# A nanobody against a Photobacterium PRD domain-containing protein

The nanobody covers a mostly helical surface of its target, a PRD domain-containing protein from Photobacterium. CDR2 and nearby framework residues lie along the N-terminal helix, while CDR3 reaches across to a second helix.

Target sequence: MKERLTLLQQTKVISHEASQATETAIGLIIQQLAISQDNDQFQMAMTHFARAYDRIKNGIPVAEGLDQDILDEIMKDNTYEFVLKLNQAITDKVGLFDVPVAENSFFISNLFSLCQACPTKEEAC

Starting nanobody: EVQLLESGGGLVQPGGSLRLSCAASGFTDGVLVDYWVRQAPGKGPEWVSTINGKNGNTYYADSVKGRFTISRDNSKNTLYLQMNSLRAEDTAVYYCAKLVERRHASPFWYRGQGTLVTVSS

A model of the two together, with the target as the first chain:
């Protein structure tokens, strides 16, 4: 994952600040989830986070969030409270305050998907 | 859905030239980067070159600057890598890759199956 963030920063697809914030988010996630940084969903979620970080900091958040029906299904799941706490810990640590609802819905969806992608073979999600 | 197919690899002598192609299918707008990465036998992946999808600026690893040229032909949906002054240390499997961010979807990283380049005297 670090190689991909370096590529995006060097080519100015993400800011230096977004790259640093995403490395911090990675650290918090791998403390809680037994997920490989080579996992495709993990790499997609972290790429999304880096791009969203710059949008939020630049005041140009996405206008439309996750489909409400999909978000409602996530909110009913047993893991939602864990996802919410992890998301809050990440956004607090990287200095994203007052995250727009539309952007936050994708952060929650991405973390939820990472929890569902955790191996079931005796490994913690 | 999205497929990348590399071609143009082969055996070449040191100092020689080779042009790699990467045909893309199933893509629409939203390419953030087009890039080449290589993996030499027994080593980790090494970034080679990138085109920024929005501004078209090109970037190169220090090991290939002045020898390699990245380009694309949007009418053919094809990415190229022109490799000149090849050296033994350029021997690797070369992969083309894209990061695609569509307006209403999460960004995805796509990679081809690779093409082998062998530089040997």
């Amino acid at each position: 994952m670090k190689e991909r963030l370096t590529l995006l920063q060097q080519t100015k697809v993400i800011s230096h600040e977004a790259s640093q914030a995403t490395e911090t988010a990675i650290g918090l996630i791998i403390q809680q989830l037994a997920i490989s940084q080579d996992n495709d969903q993990f790499q997609m979620a972290m790429t999304h986070f880096a791009r969203a970080y710059d949008r939020i900091k630049n005041g140009i958040p996405v206008a439309e969030g996750l489909d409400q029906d999909i978000l409602d299904e996530i909110m009913k799941d047993n893991t939602y409270e864990f996802v919410l706490k992890l998301n809050q810990a990440i956004t607090d640590k990287v200095g994203l305050f007052d995250v727009p609802v539309a952007e936050n819905s994708f952060f929650i969806s991405n973390l939820f998907s990472l929890c569902q992608a955790c191996p079931t073979k005796e490994e913690a999600c | 859905e999205v497929q990348l197919l590399e071609s143009g690899g082969g055996l070449v002598q040191p100092g020689g030239s080779l042009r790699l192609s990467c045909a893309a299918s199933g893509f629409t707008d939203g390419v953030l980067v087009d890039y080449w990465v290589r993996q030499a036998p027994g080593k980790g992946p090494e970034w080679v070159s990138t085109i920024n999808g929005k501004n078209g600026n090109t970037y190169y690893a220090d090991s290939v600057k002045g020898r390699f040229t990245i380009s694309r032909d949007n009418s053919k949906n094809t990415l190229y890598l022109q490799m000149n002054s090849l050296r033994a240390e350029d021997t690797a499997v070369y992969y083309c890759a894209k990061l695609v961010e569509r307006r209403h979807a999460s960004p995805f990283w796509y990679r081809g199956q690779g093409t082998l380049v062998t530089v040997s005297s």

All structures and outcomes here are computed, so treat them as plausible predictions that no measurement has checked. Numbering is sequential along each chain and follows no antibody scheme. Target residues are labelled as such, and the rest are the binder's. Each design builds on the baseline, meaning the best design so far.

## CDR2 and the far end of CDR3

The Y59T/F108I variant is likely to bind far less avidly than the starting baseline. Y59 in CDR2 rests against target T11, while F108 in CDR3 only grazes target M44. The variant has no reliable placement on the target, so contacts cannot tell us which substitution does the damage.

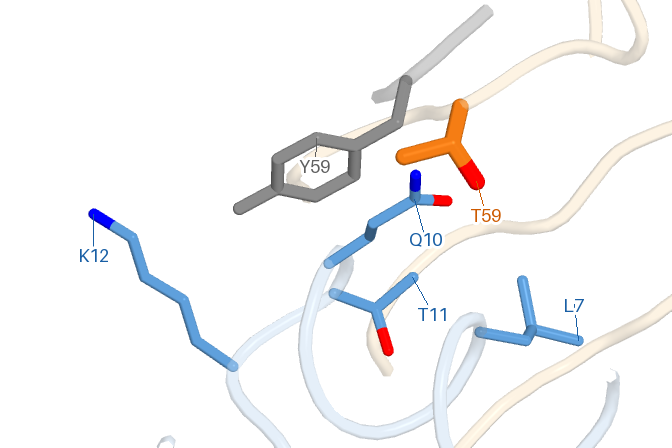
Y59T beside target L7, Q10 and T11, with the old side chain gray, the new one orange and target residues blue. Throughout, dashed lines are the polar contacts of just the one model drawn; the text goes by what most predictions agree on, which may be fewer bonds.

The A105Y/W109D change in CDR3 is predicted to help binding, and it becomes the baseline. A105 has no lasting contact, whereas tyrosine reaches target R55 and V62. W109 lies against target R4, L8 and T47 and hydrogen-bonds to that threonine; aspartate trades all this for a salt bridge to target R4.

Nearby, H104 gains target F106, while L99 leaves target L8 and T47, and S106 leaves target M44. The added aromatic surface and charge pairing plausibly outweigh these losses, though neither substitution can be credited alone.

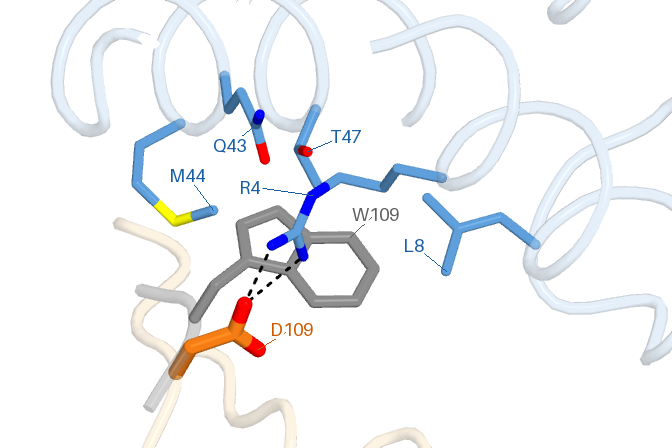
W109D with target R4, L8, M44 and T47.

## CDR1 between the helices

For binding, V33F is expected to be strongly detrimental, so valine stays. V33 only brushes target T11 and V13, and with phenylalanine the model finds no convincing complex. A light contact evidently need not mean there is room for a ring.

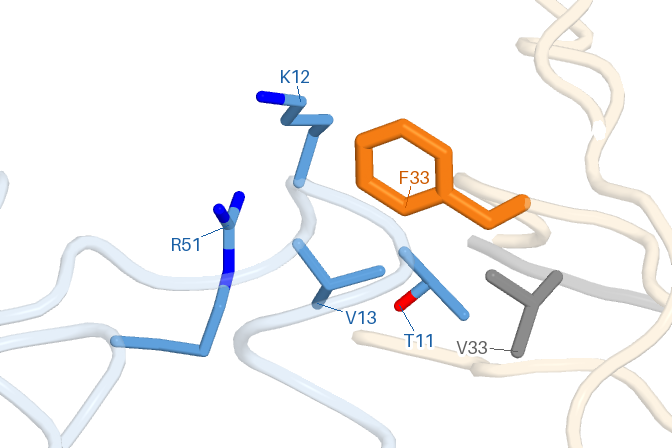
V33F with target T11, V13 and R51.

Our model estimates that L32V greatly diminishes binding, and leucine is kept. L32 sits against target V13 and R51, while the variant cannot be placed reliably. Valine is shorter and branches closer to the backbone, so it may fail to span those partners.

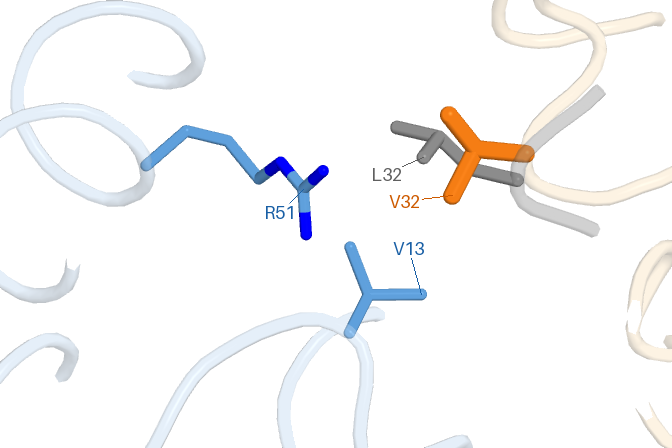
L32V with target V13 and R51.

## The CDR3 loop and the flanking CDRs

According to the prediction, E101W/H104V makes the binder much worse at holding the target. In the baseline, E101 forms salt bridges with target R51 and R55, and H104 lies against target F106. The variant has no trustworthy pose and is dropped. Losing the acid between two arginines is a reasonable suspect, but the histidine ring disappears too.

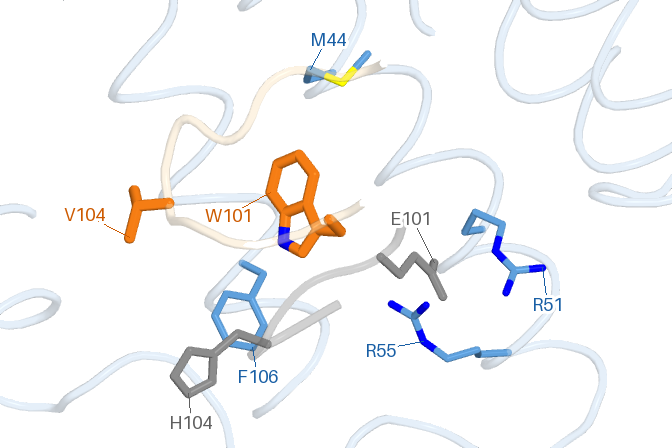
E101W and H104V laid onto the earlier design's pose, with target R51, R55 and F106.

The Y59N/S106V variant is predicted to bind more avidly than the baseline, and both substitutions carry forward. Where Y59 leans on target T11, asparagine meets target L7 and Q10 and hydrogen-bonds to the glutamine. N57 now covers target T11, and L99 regains target L8. Position 106 goes from no steady contact to a glancing one with target H48. The new polar contact looks the likelier explanation, although this design does not isolate it.

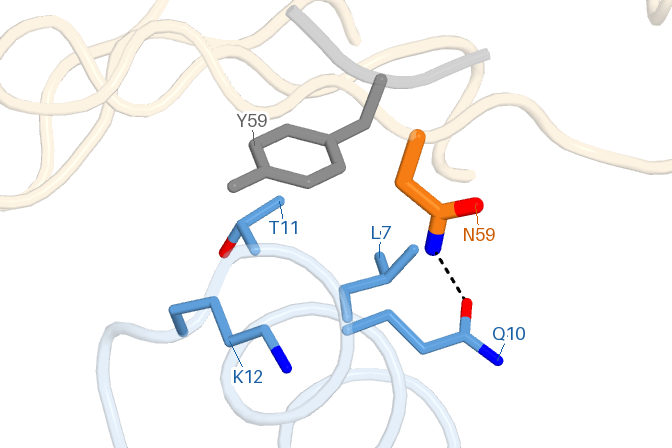
Y59N with target L7, Q10 and T11.

The H104W/D109V change badly hurts predicted binding and is discarded. H104 now touches target E64 and F106, while D109 pairs with target R4 and rests on target M44. No dependable complex emerges for the variant. Valine cannot keep the salt bridge, and tryptophan may crowd its site, so either could be responsible.

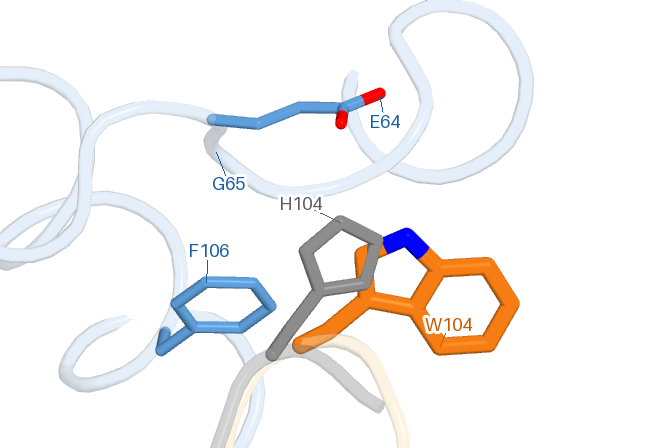
H104W with target E64, G65 and F106.

For modelled binding, L32I/H104Y is highly detrimental, leaving the baseline unchanged. Isoleucine keeps leucine's partners, target V13 and R51. Tyrosine keeps target F106 but exchanges target E64 for target L66. Further away, N57 loses target T11, L99 loses target L8, and N59 loses its hydrogen bond to target Q10. The altered shapes may disturb the wider fit even though local packing survives.

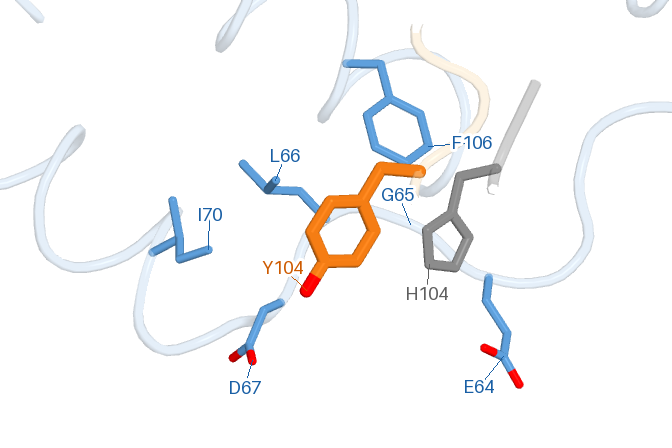
H104Y with target E64, L66 and F106.

Our model estimates that P107R sharply reduces binding, so proline stays. P107 nestles against target M44, T47 and H48, whereas arginine finds no stable partner. The binder shifts, losing the packing of N57 on target T11, N59 on target Q10 and L99 on target L8. A long, positive side chain probably suits neither this close fit nor the target's nearby arginines.

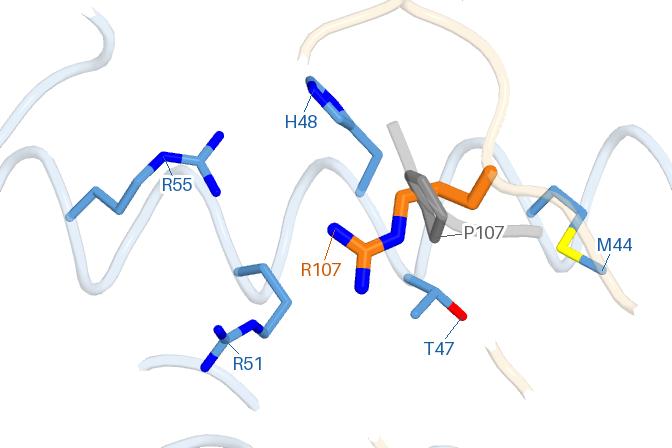
P107R with target M44, T47, H48 and R51.

## CDR3 and the target's arginines

According to the prediction, E101Q/Y105M leaves the binder far worse at holding the target, and neither substitution is kept. Glutamine has roughly the shape of E101 but lacks the charge that pairs with target R51 and R55. Methionine removes the flat ring that Y105 lays against target R55 and V62. Without a credible pose or separate variants, their shares of the loss are unknown.

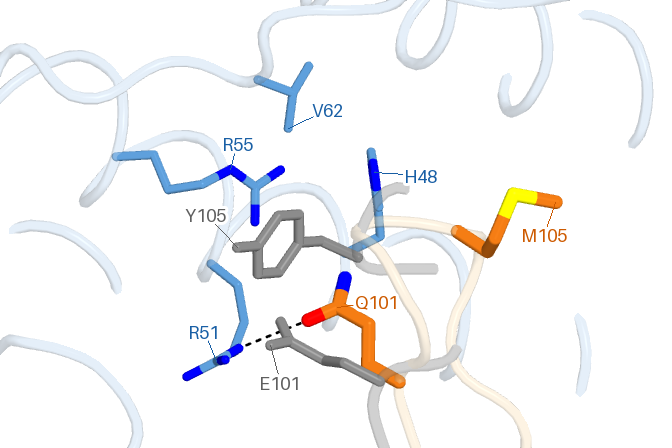
E101Q and Y105M with target R51, R55 and V62.

The Y105D/D109L variant is expected to bind much less avidly than the baseline and is set aside. It removes both the ring against target R55 and V62 and the acid beside target R4 and M44, and the model cannot settle on a complex. An aspartate near target R55 might look attractive, but it apparently cannot compensate.

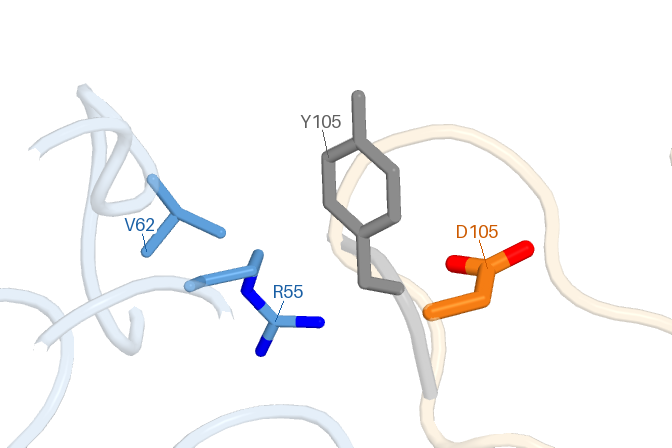
Y105D with target R55 and V62.

The N59Y/D109F change is predicted to hurt binding severely, so the baseline stands. Tyrosine returns to target T11, giving up asparagine's contact with target L7 and its packing and hydrogen bond with target Q10. Phenylalanine touches target R4 and T47, replacing the salt bridge and the contact with target M44. N57 also loses target T11, and L99 loses target L8 and M44. Aromatic packing seems a poor replacement for these polar interactions taken together.

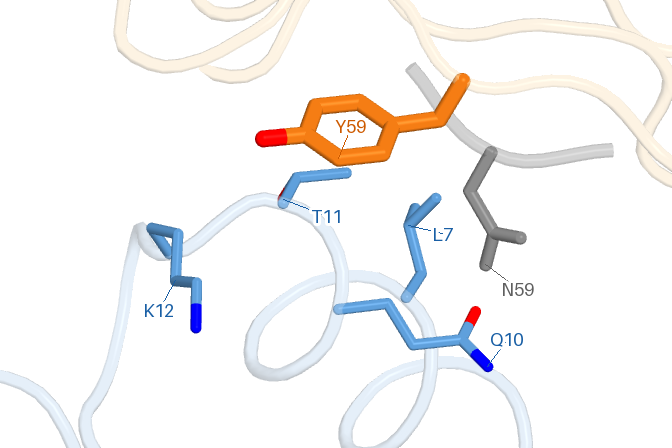
N59Y with target L7, Q10 and T11.

For computed binding, D109E is beneficial, and glutamate joins the baseline. Both acids bridge to target R4 and touch target M44, while N57 loses target T11 and L99 loses target L8. The contacts therefore do not explain the gain. Perhaps the extra methylene lets the charges meet with less strain.

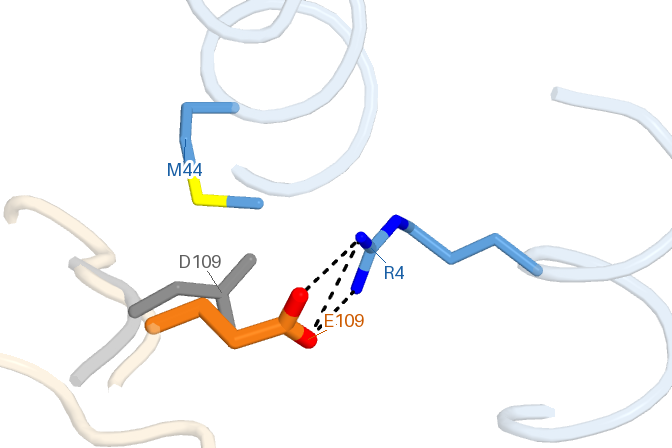
D109E with target R4 and M44.

Our model estimates that P107L greatly weakens binding, and it is not retained. Leucine keeps proline's contacts with target T47 and H48 but loses target M44, and H104 comes away from target F106. Since arginine also fares poorly here, proline's compact ring and constrained backbone may be what position this loop.

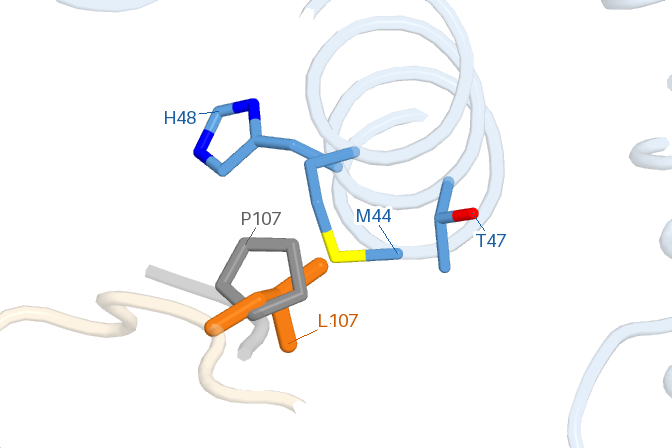
P107L with target M44, T47 and H48.

According to the prediction, E101R makes the binder far worse at holding the target, so glutamate remains. The substitution puts a positive charge where E101 bridges target R51 and R55, and no reliable pose results. Repulsion is a likely contributor, and a need for the acid would also fit the tryptophan and glutamine designs.

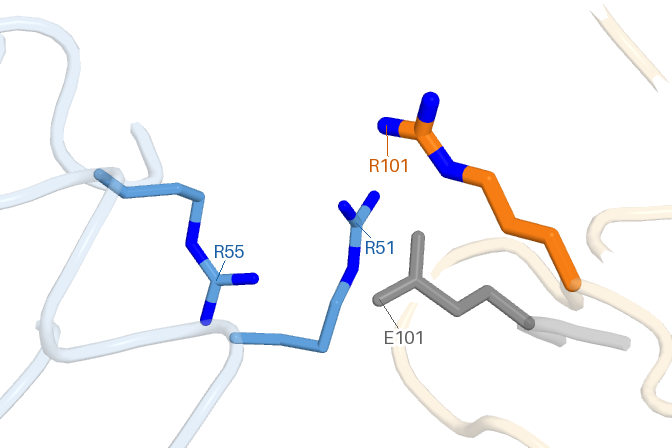
E101R laid onto the earlier design's pose, with target R51 and R55.

## CDR2 on the N-terminal helix

The N59H variant is predicted to bind more avidly than the baseline and replaces it. In that baseline, N59 touches target Q10 and hydrogen-bonds to its backbone. Histidine also touches and hydrogen-bonds to target Q10, while reaching target L7. N55 gains a hydrogen bond to the backbone of target T11, and N57 settles against that threonine again. A small polar ring seems to combine packing and hydrogen bonding well here.

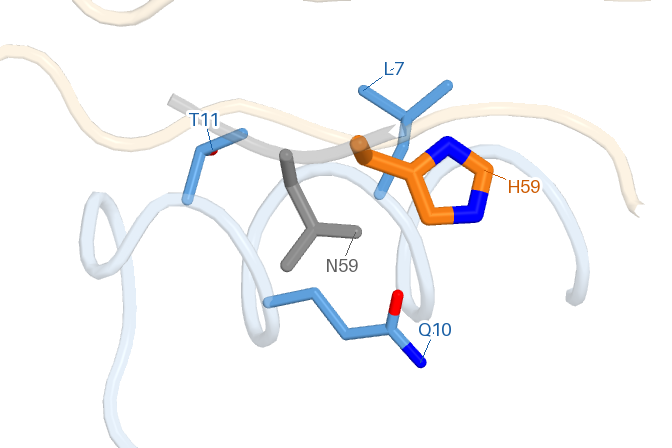
N59H with target L7, Q10 and T11.

## The whole interface

The best design overall carries Y59H, A105Y, S106V and W109E, and its predicted binding is far better than that of the start.

Final nanobody: EVQLLESGGGLVQPGGSLRLSCAASGFTDGVLVDYWVRQAPGKGPEWVSTINGKNGNTHYADSVKGRFTISRDNSKNTLYLQMNSLRAEDTAVYYCAKLVERRHYVPFEYRGQGTLVTVSS

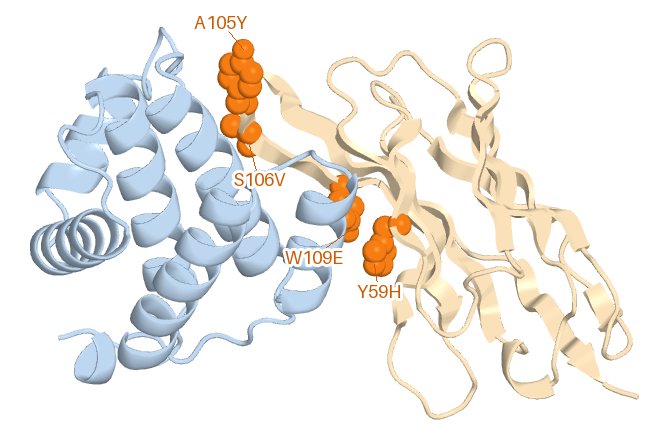
The final complex, with the target pale blue, the binder pale orange and side chains that differ from the start as orange spheres.

The predictions favor two acids in CDR3: E101 between target R51 and R55, and one at position 109 facing target R4, where glutamate is preferred to aspartate. They favor proline at 107 against target T47 and H48. They also lean toward tyrosine at 105 on target R55 and V62, and histidine at 104 on target F106, although those positions change only in paired substitutions.

Outside CDR3, the model prefers leucine at 32 against target V13 and R51, and histidine at 59 beside target L7 and Q10, with the neighbouring CDR2 residues gathered around target T11. It argues against removing either acid, replacing the proline, shortening L32 or putting a bulky ring at position 33.